# Substitutions in an antibody Fv modelled against a Bet v I/major latex protein domain

The target was a Bet v I/major latex protein domain-containing protein from cryptophyte algae (Cryptophyceae).

Target sequence: MIHACRTFESCRLSAPAEKVWALIRPMSFSWWKLVDKVESTNGTPDQVGSLHALKYKDGQSISINIRELSDIEHFVTWEVVSSDEALPVSSTIHTIRVRRITASNETFVEWSTDFSSDASAEVIQDSKFKKLEAFKDMEAAMK

The starting binder was an antibody Fv with a heavy chain (HC) and a light chain (LC).

Starting sequences: VH: EVQLQQSGAELVKPGASVKLSCTASGFTYINYDLHWVKQRPEQGLEWIGRIKMLLQITKYDPKFQGKATITADTSSNTAYLQLSSLTSEDTAVYYCARMVDENYWGQGTTLTVSS VL: DIVLTQSQKFMSTSVGDRVSVTCKASQNVDDFFAWYQQKPGQSPKALIYSANTRFSGVPDRFTGSGSGTDFTLTISNVQSEDLAEYFCQQYHTSPYTFGGGTKLEIK

Predicted structure:
């Protein structure tokens, strides 16, 4: 896989890594304000190779495929397969990784997105804004 | 606080074009959707379309394709609604809005198309 | 297009009463549904989103209910300032559509 452009954001969450992984691992996006629901169209939500429809709160939807999942390393990778209103970019692959901060028993969350080389500056900026807002949603869900 | 300030009333002749504006103030975050809504007394509220301010992606009700063009200037946090080939059916109040899980509406712009 | 039908164009009620404004969608819209209030001479103001979630500052006498195709806005303990037209809206499927409105008169 050739990565032409990557965005990366990270945050610290005031919760144990096990709790944060339990929130992210199901791939239900129940913590994410932007997402209303997730429906499996092939397989279970937490199965590699499975297909899911994410319905956003504004009525738009996307379809994703789970590409990688590691309970040992606490990461999940998914690819955007289709969208009602596609971003002006040919390929989008996301990874969320959860790491324990041992000194405080808190969590470091990384969110990276690999775009094809046709990603515009606006797509890059949109990706950054959405990740930062999503981290606020994760923190709220931990309470 | 976010406020949506719309341009003033317009009186125009049939066949002309007009460009209405909507400027957001009180918050400069540009990654939001701005919607345009038409209101006539007997027709109620009609969604024209919306623009994603950052991505510049538009979506329209098919009824308004060819009639309406939504654009934005992200540097001034301003969205525009251009209406072409005006007829009496275009006489209405036009609102800009941030909607769905937000509740910000402009004051409305009255457009009158009269010969 | 998803058609939203508000069968009652006019309703009359009294202060302190409970009134229900109904809206029926021509197809399933899940909970992607909102209610608006428009007082004479003013812009629309949203009351409810996600079928039953009140916007900040909206009195708790306004409640939204329903899902799928049948939705209701209930105004309990009606106040004189509730004189307005009420519109339903779906945002499940583009184009977004509104109901024809229900004018509430307070006697």
């Amino acid at each position: 896989m050739i990565h032409a452009c990557r965005t990366f954001e990270s945050c610290r969450l005031s919760a144990p890594a096990e709790k944060v992984w339990a929130l992210i691992r199901p791939m239900s996006f129940s913590w994410w304000k932007l997402v209303d629901k997730v429906e499996s169209t092939n397989g279970t939500p937490d199965q590699v190779g499975s297909l899911h429809a994410l319905k956003y709160k504004d009525g738009q939807s996307i379809s994703i495929n789970i590409r990688e999942l590691s309970d040992i390393e606490h990461f999940v990778t998914w690819e955007v397969v289709s969208s009602d209103e596609a971003l002006p970019v040919s390929s989008t692959i996301h990874t969320i990784r959860v790491r324990r901060i041992t000194a405080s028993n808190e969590t470091f969350v990384e969110w990276s997105t690999d775009f094809s080389s046709d990603a515009s500056a606006e797509v890059i900026q949109d990706s950054k804004f959405k990740k930062l807002e999503a981290f606020k949603d994760m923190e709220a869900a931990m309470k | 606080e976010v406020q949506l300030q719309q341009s003033g009333a317009e009186l125009v002749k049939p066949g002309a074009s007009v460009k209405l504006s909507c400027t957001a103030s009180g918050f400069t975050y540009i990654n939001y959707d701005l919607h345009w809504v038409k209101q006539r007394p007997e027709q109620g509220l009609e969604w024209i379309g919306r623009i994603k301010m950052l991505l510049q992606i538009t979506k329209y009700d098919p009824k308004f394709q060819g009639k309406a063009t939504i654009t934005a200037d992200t540097s001034s946090n301003t969205a525009y609604l251009q209406l072409s080939s005006l007829t009496s059916e275009d006489t209405a109040v036009y609102y800009c809005a941030r909607m769905v899980d937000e509740n910000y509406w402009g004051q409305g712009t009255t457009l009158t198309v009269s010969s | 297009d998803i058609v939203l039908t508000q069968s009652q164009k006019f309703m009359s009620t009294s202060v302190g009463d409970r009134v229900s404004v109904t809206c029926k969608a021509s197809q399933n819209v899940d909970d992607f549904f909102a209610w608006y209030q428009q007082k004479p001479g003013q812009s629309p103001k949203a009351l409810i989103y996600s079928a039953n979630t009140r916007f900040s500052g909206v009195p708790d006498r306004f409640t939204g209910s329903g899902s799928g195709t049948d939705f209701t806005l209930t105004i309990s303990n009606v106040q004189s300032e509730d004189l307005a037209e009420y519109f339903c809206q779906q945002y499940h499927t583009s184009p977004y559509t509104f109901g024809g409105g229900t004018k509430l008169e307070i006697k």

The site combined a helical face (E122 to K136) with charged strands and loops, including D36, K37, K55 to Q60 and E85. Numbering is sequential along each chain, and binder residues carry an HC or LC prefix. All structures and changes in binding were computed, not measured.

## 1. HC R50N

HC R50N sharply lowered predicted binding relative to the starting design, which remained the current lead. The CDR-H2 arginine had formed a salt bridge with target E85. Asparagine, shorter and uncharged, made no steady contact, so the lost ion pair was the likely cause.

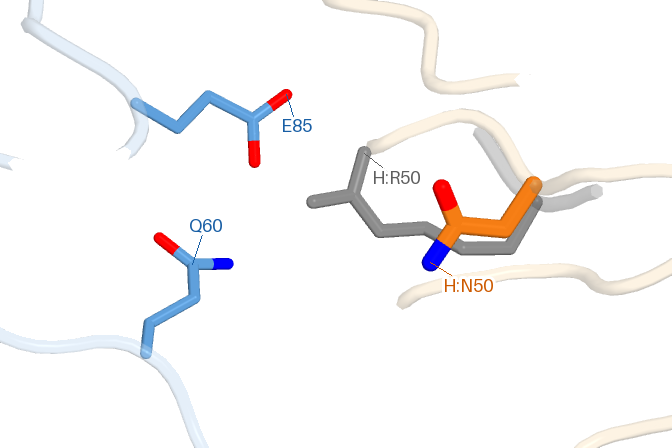
HC R50N near target Q60 and E85, with the old side chain gray, the new one orange and target residues blue. In every panel, a dashed line is a polar contact in that particular model; the text goes by what most predictions agree on, which may be fewer bonds.

## 2. HC L55R/D101E

The HC L55R/D101E design was predicted to bind far more weakly than the current lead. HC L55 (CDR-H2) had rested against target L87, E122, V123 and D126, while HC D101 (CDR-H3) had grazed K33. The variant could not be placed reliably on the target. Arginine may have suited the partly nonpolar patch poorly, but neither substitution was tested alone.

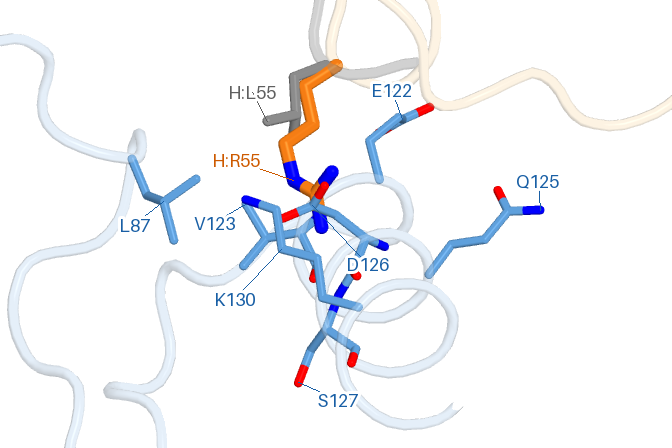
HC L55R, laid onto the earlier design's pose, near target L87, E122, V123 and D126.

## 3. LC D31L/Y91R

With LC D31L/Y91R, recognition of the target was expected to improve, and this design became the current lead. Leucine in CDR-L1 made no steady contact but removed a negative charge near target D36. In CDR-L3, tyrosine had lain against target K57 and D58, whereas the arginine residue made backbone hydrogen bonds involving K55 and K57. HC K52 also gained a hydrogen bond to target Q60, although some packing was lost elsewhere. Reduced repulsion and the new bonds could both have contributed.

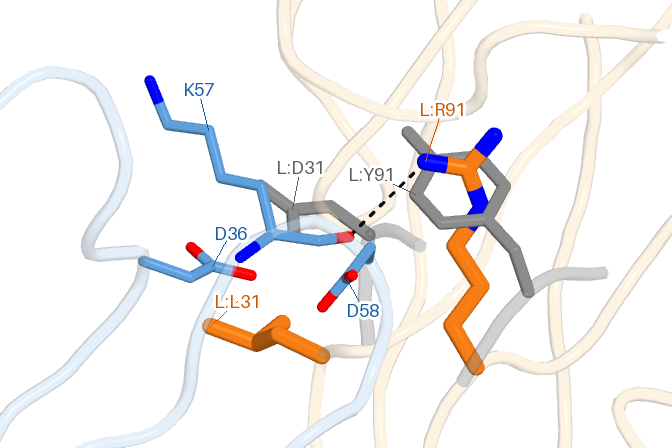
LC D31L/Y91R with target D36, K57 and D58.

## 4. LC Y96H

Following LC Y96H, the modelled Fv bound much more weakly than the current lead. The CDR-L3 tyrosine had covered target G59 and hydrogen-bonded to its backbone. Histidine only brushed D58, probably because it lacked the reach of the tyrosine hydroxyl.

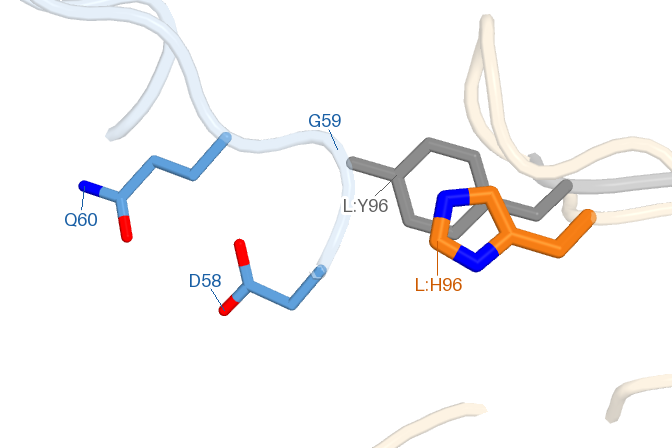
LC Y96H with target D58, G59 and Q60.

## 5. HC D101V

With HC D101V in place, the binder was predicted to fall far short of the current lead. The aspartate had contacted target K33, and the valine design had no dependable binding pose. An acidic group plausibly suited this lysine-bearing region better than a nonpolar one.

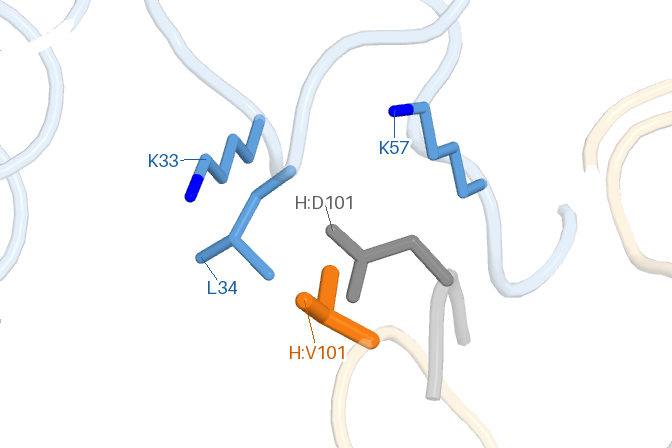
HC D101V with target K33, L34 and K57.

## 6. HC D101V and LC R91K

With HC D101V and LC R91K, computed binding was much weaker than for the current lead. The contact of HC D101 with target K33 and the bonds of LC R91 to K55 and K57 gave way to an uncertain pose. HC D101V alone had done likewise, so the effect of lysine remained unknown.

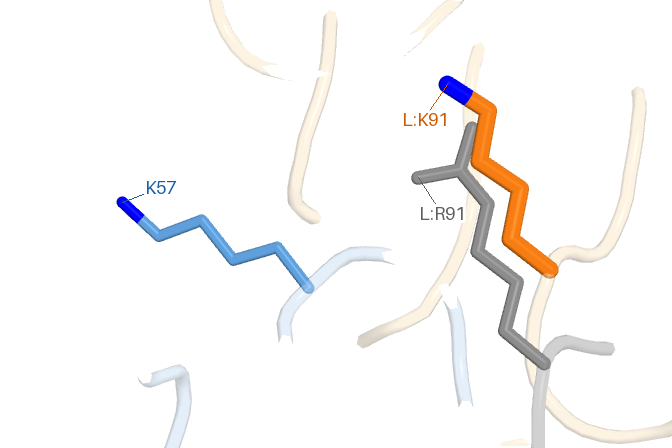
LC R91K with target K57.

## 7. LC H92A

LC H92A moved predicted binding downward from the current lead. This CDR-L3 position kept its backbone hydrogen bond to target K55, but LC Y96 lost its bond to G59. The histidine side chain may therefore have helped to position the loop.

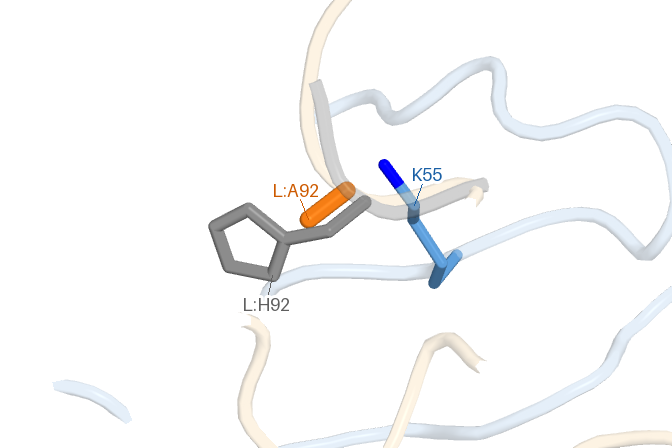
LC H92A with target K55.

## 8. HC Y29E/L55G

The HC Y29E/L55G interaction lost much of the current lead's modelled strength. HC Y29 (CDR-H1) had lain across target F129, L132 and E133, and HC L55 against E122, V123 and D126. No reliable pose emerged. Both substitutions removed nonpolar surface facing the helix, and glutamate may also have been repelled by E133, but their effects were not separated.

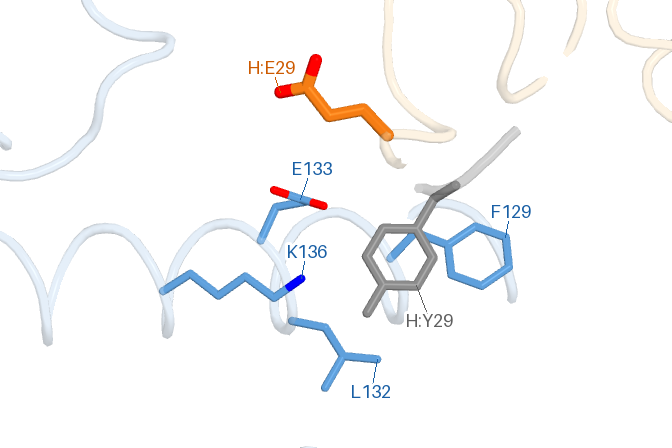
HC Y29E, laid onto the earlier design's pose, near target F129, L132, E133 and K136.

## 9. HC L54V

With HC L54V, recognition was expected to deteriorate relative to the current lead. The CDR-H2 leucine had spanned target E122, Q125, D126 and F129. Valine kept all but E122, which neighboring HC L55 also lost. The shorter side chain apparently covered the helix less fully.

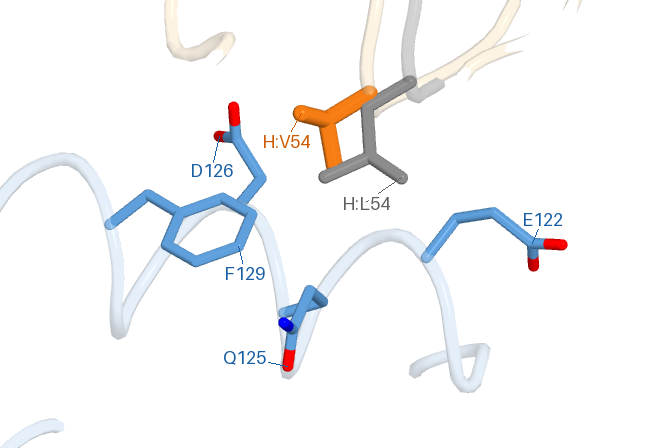
HC L54V with target E122, Q125, D126 and F129.

## 10. HC V100I and LC F32E

Following HC V100I and LC F32E, predicted binding fell far below that of the current lead. Isoleucine in CDR-H3 added target K57 to an existing D58 contact. In CDR-L1, glutamate replaced a ring lying against target D36, K37 and K55, and formed salt bridges with both lysines. However, LC R91 and LC Y96 lost their hydrogen bonds to the target's K55 to G59 segment, which may have outweighed the new ion pairs.

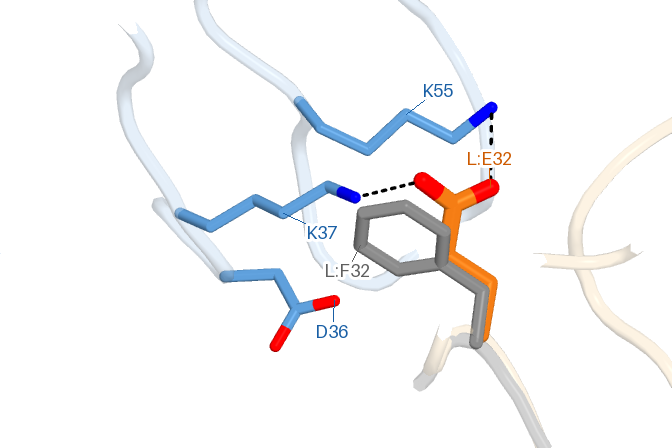
LC F32E with target D36, K37 and K55.

## 11. HC D101V and LC F32H

With HC D101V and LC F32H in place, the binder was predicted to underperform the current lead. Valine left target K33 and only skimmed L34. Histidine contacted G59 in place of D36, K37 and K55, and the bonds from HC K52 to Q60 and LC R91 to K55 disappeared. The contacts did not explain why the decline was smaller than with HC D101V alone.

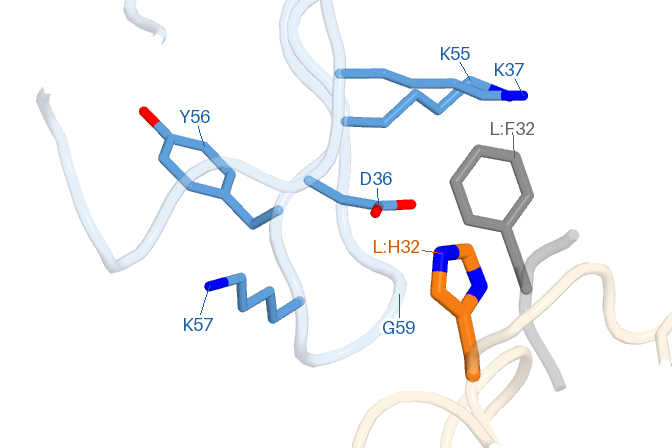
LC F32H with target D36, K37, K55 and G59.

## 12. LC F32Y

With LC F32Y, computed binding was weaker than for the current lead. Tyrosine still met target D36 and K55 but lost K37, and its hydroxyl gained no hydrogen bond. Together with the glutamate and histidine designs, this suggested that a nonpolar ring fitted best here.

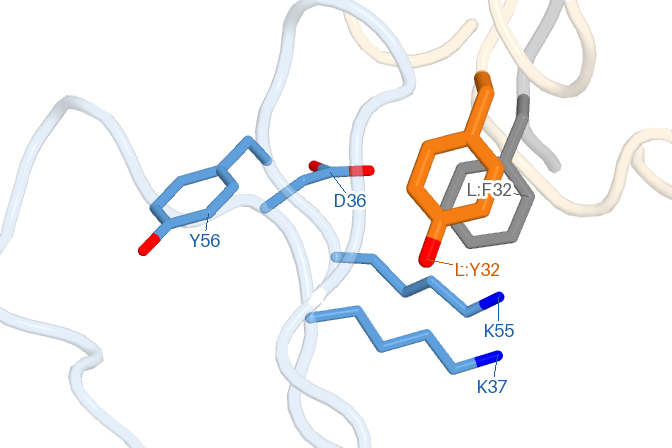
LC F32Y with target D36, K37, K55 and Y56.

## 13. HC I30K and LC Y49V

HC I30K with LC Y49V shifted predicted binding steeply downward from the current lead. HC I30 (CDR-H1) had touched target F129, and framework residue LC Y49 had touched K57. Neither replacement kept a steady contact, and LC S50 lost its hydrogen bond to D36. Lost packing at either position could have been responsible.

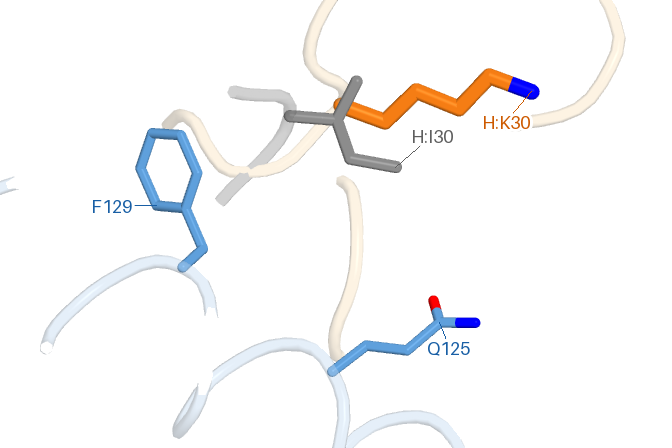
HC I30K with target Q125 and F129.

## 14. HC D33N

The HC D33N interaction gained modelled strength over the current lead, and this design replaced it. The CDR-H1 aspartate had sat close to the like-charged target D58. Asparagine, similar in size but neutral, hydrogen-bonded to D58 instead. Turning repulsion into a bond probably outweighed the loss of the HC V100 contact with D58.

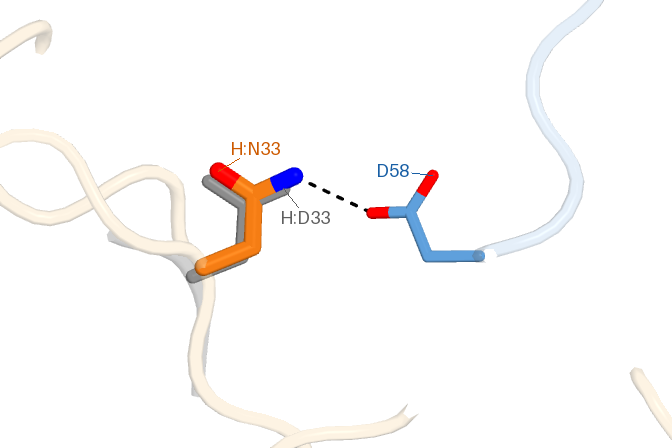
HC D33N with target D58.

## 15. HC N31H/K52Y

With HC N31H/K52Y, recognition was expected to decline from that of the current lead. Histidine in CDR-H1 kept the asparagine's hydrogen bond to target D126 and added contacts with Q125 and K130. In CDR-H2, tyrosine exchanged the lysine's bond to Q60 for bonds to D126 and K130. Meanwhile, HC Y29 lost its packing against F129, L132 and E133, a cost that the new contacts apparently did not repay.

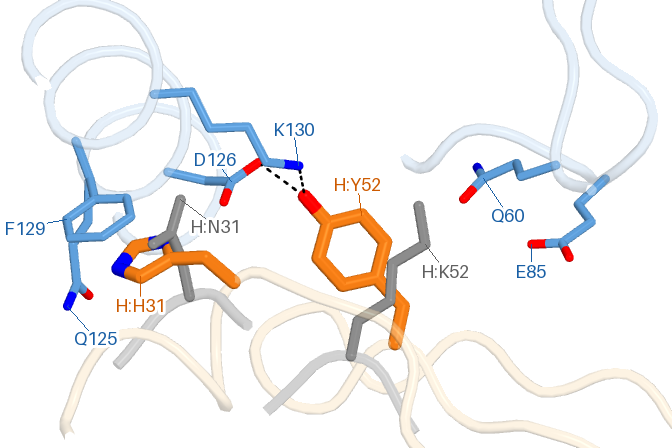
HC N31H/K52Y with target Q60, Q125, D126, F129 and K130.

## 16. LC F55Y/S94L

Following LC F55Y/S94L, the Fv was predicted to bind far more weakly than the current lead. Neither position, in CDR-L2 and CDR-L3 respectively, contacted the target steadily before or after. Elsewhere, HC D101 lost a salt bridge with target K57, while HC K52 gained one with D58. The effect was presumably indirect, and the contacts did not establish its cause.

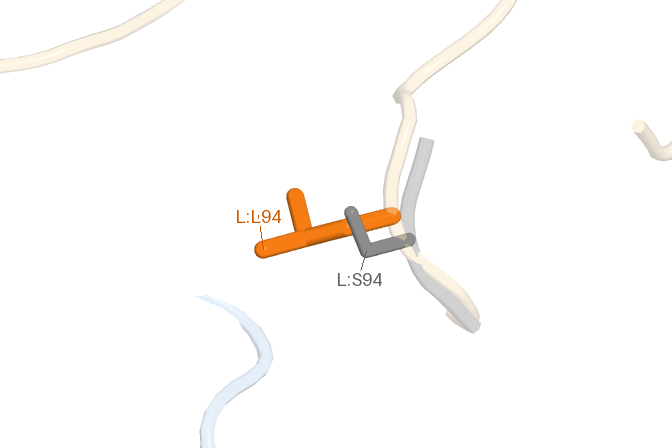
LC S94L, with no target residue close enough to be drawn.

## 17. HC Y29I

With HC Y29I in place, the binder fell well behind the current lead in predicted binding. Isoleucine kept none of the tyrosine's contacts with target F129, L132 and E133, and LC D30 lost its salt bridge with K37. Nonpolar character alone seemed insufficient without the ring's breadth and reach.

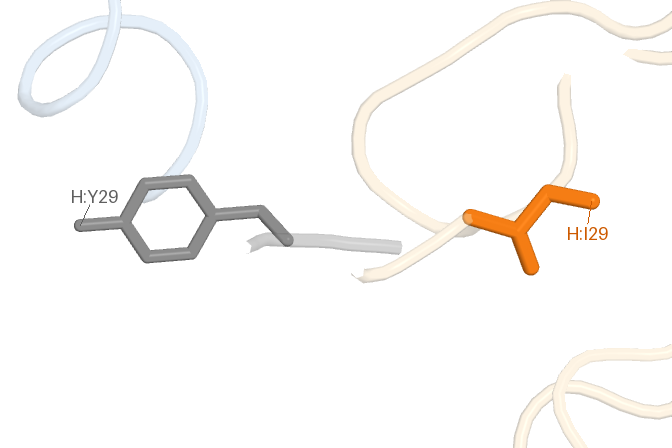
HC Y29I, with the old binder laid onto the new pose and no target residue close enough to be drawn.

## Final design and preferences of the target

The best design was design 14, carrying HC D33N and LC D31L/Y91R. Its interface was modelled with confidence, and its predicted binding was far stronger than that of the starting Fv.

Final sequences: VH: EVQLQQSGAELVKPGASVKLSCTASGFTYINYNLHWVKQRPEQGLEWIGRIKMLLQITKYDPKFQGKATITADTSSNTAYLQLSSLTSEDTAVYYCARMVDENYWGQGTTLTVSS VL: DIVLTQSQKFMSTSVGDRVSVTCKASQNVDLFFAWYQQKPGQSPKALIYSANTRFSGVPDRFTGSGSGTDFTLTISNVQSEDLAEYFCQQRHTSPYTFGGGTKLEIK

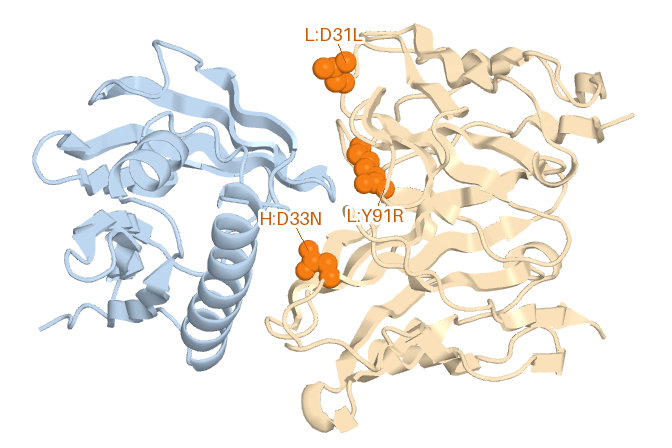
The final complex, with the target pale blue, the binder pale orange and side chains differing from the start as orange spheres.

Along the target helix, the predictions favored broad packing: tyrosine at HC 29 against F129, L132 and E133, and leucine at HC 54 and probably HC 55 against the stretch from E122 onward. On the strands and loops, they favored arginine at HC 50 for E85, neutral asparagine at HC 33 for D58, aspartate at HC 101 near K57, and phenylalanine at LC 32 against D36, K37 and K55. In CDR-L3, they favored tyrosine at LC 96 for the G59 backbone, histidine at LC 92, and arginine at LC 91, the last as part of a pair with LC D31L.

The predictions disfavored acidic side chains facing target D58 and possibly D36, and shorter side chains at established contacts. They also disfavored new salt bridges or hydrogen bonds that came at the expense of the HC Y29 packing or the CDR-L3 bonds to the target backbone.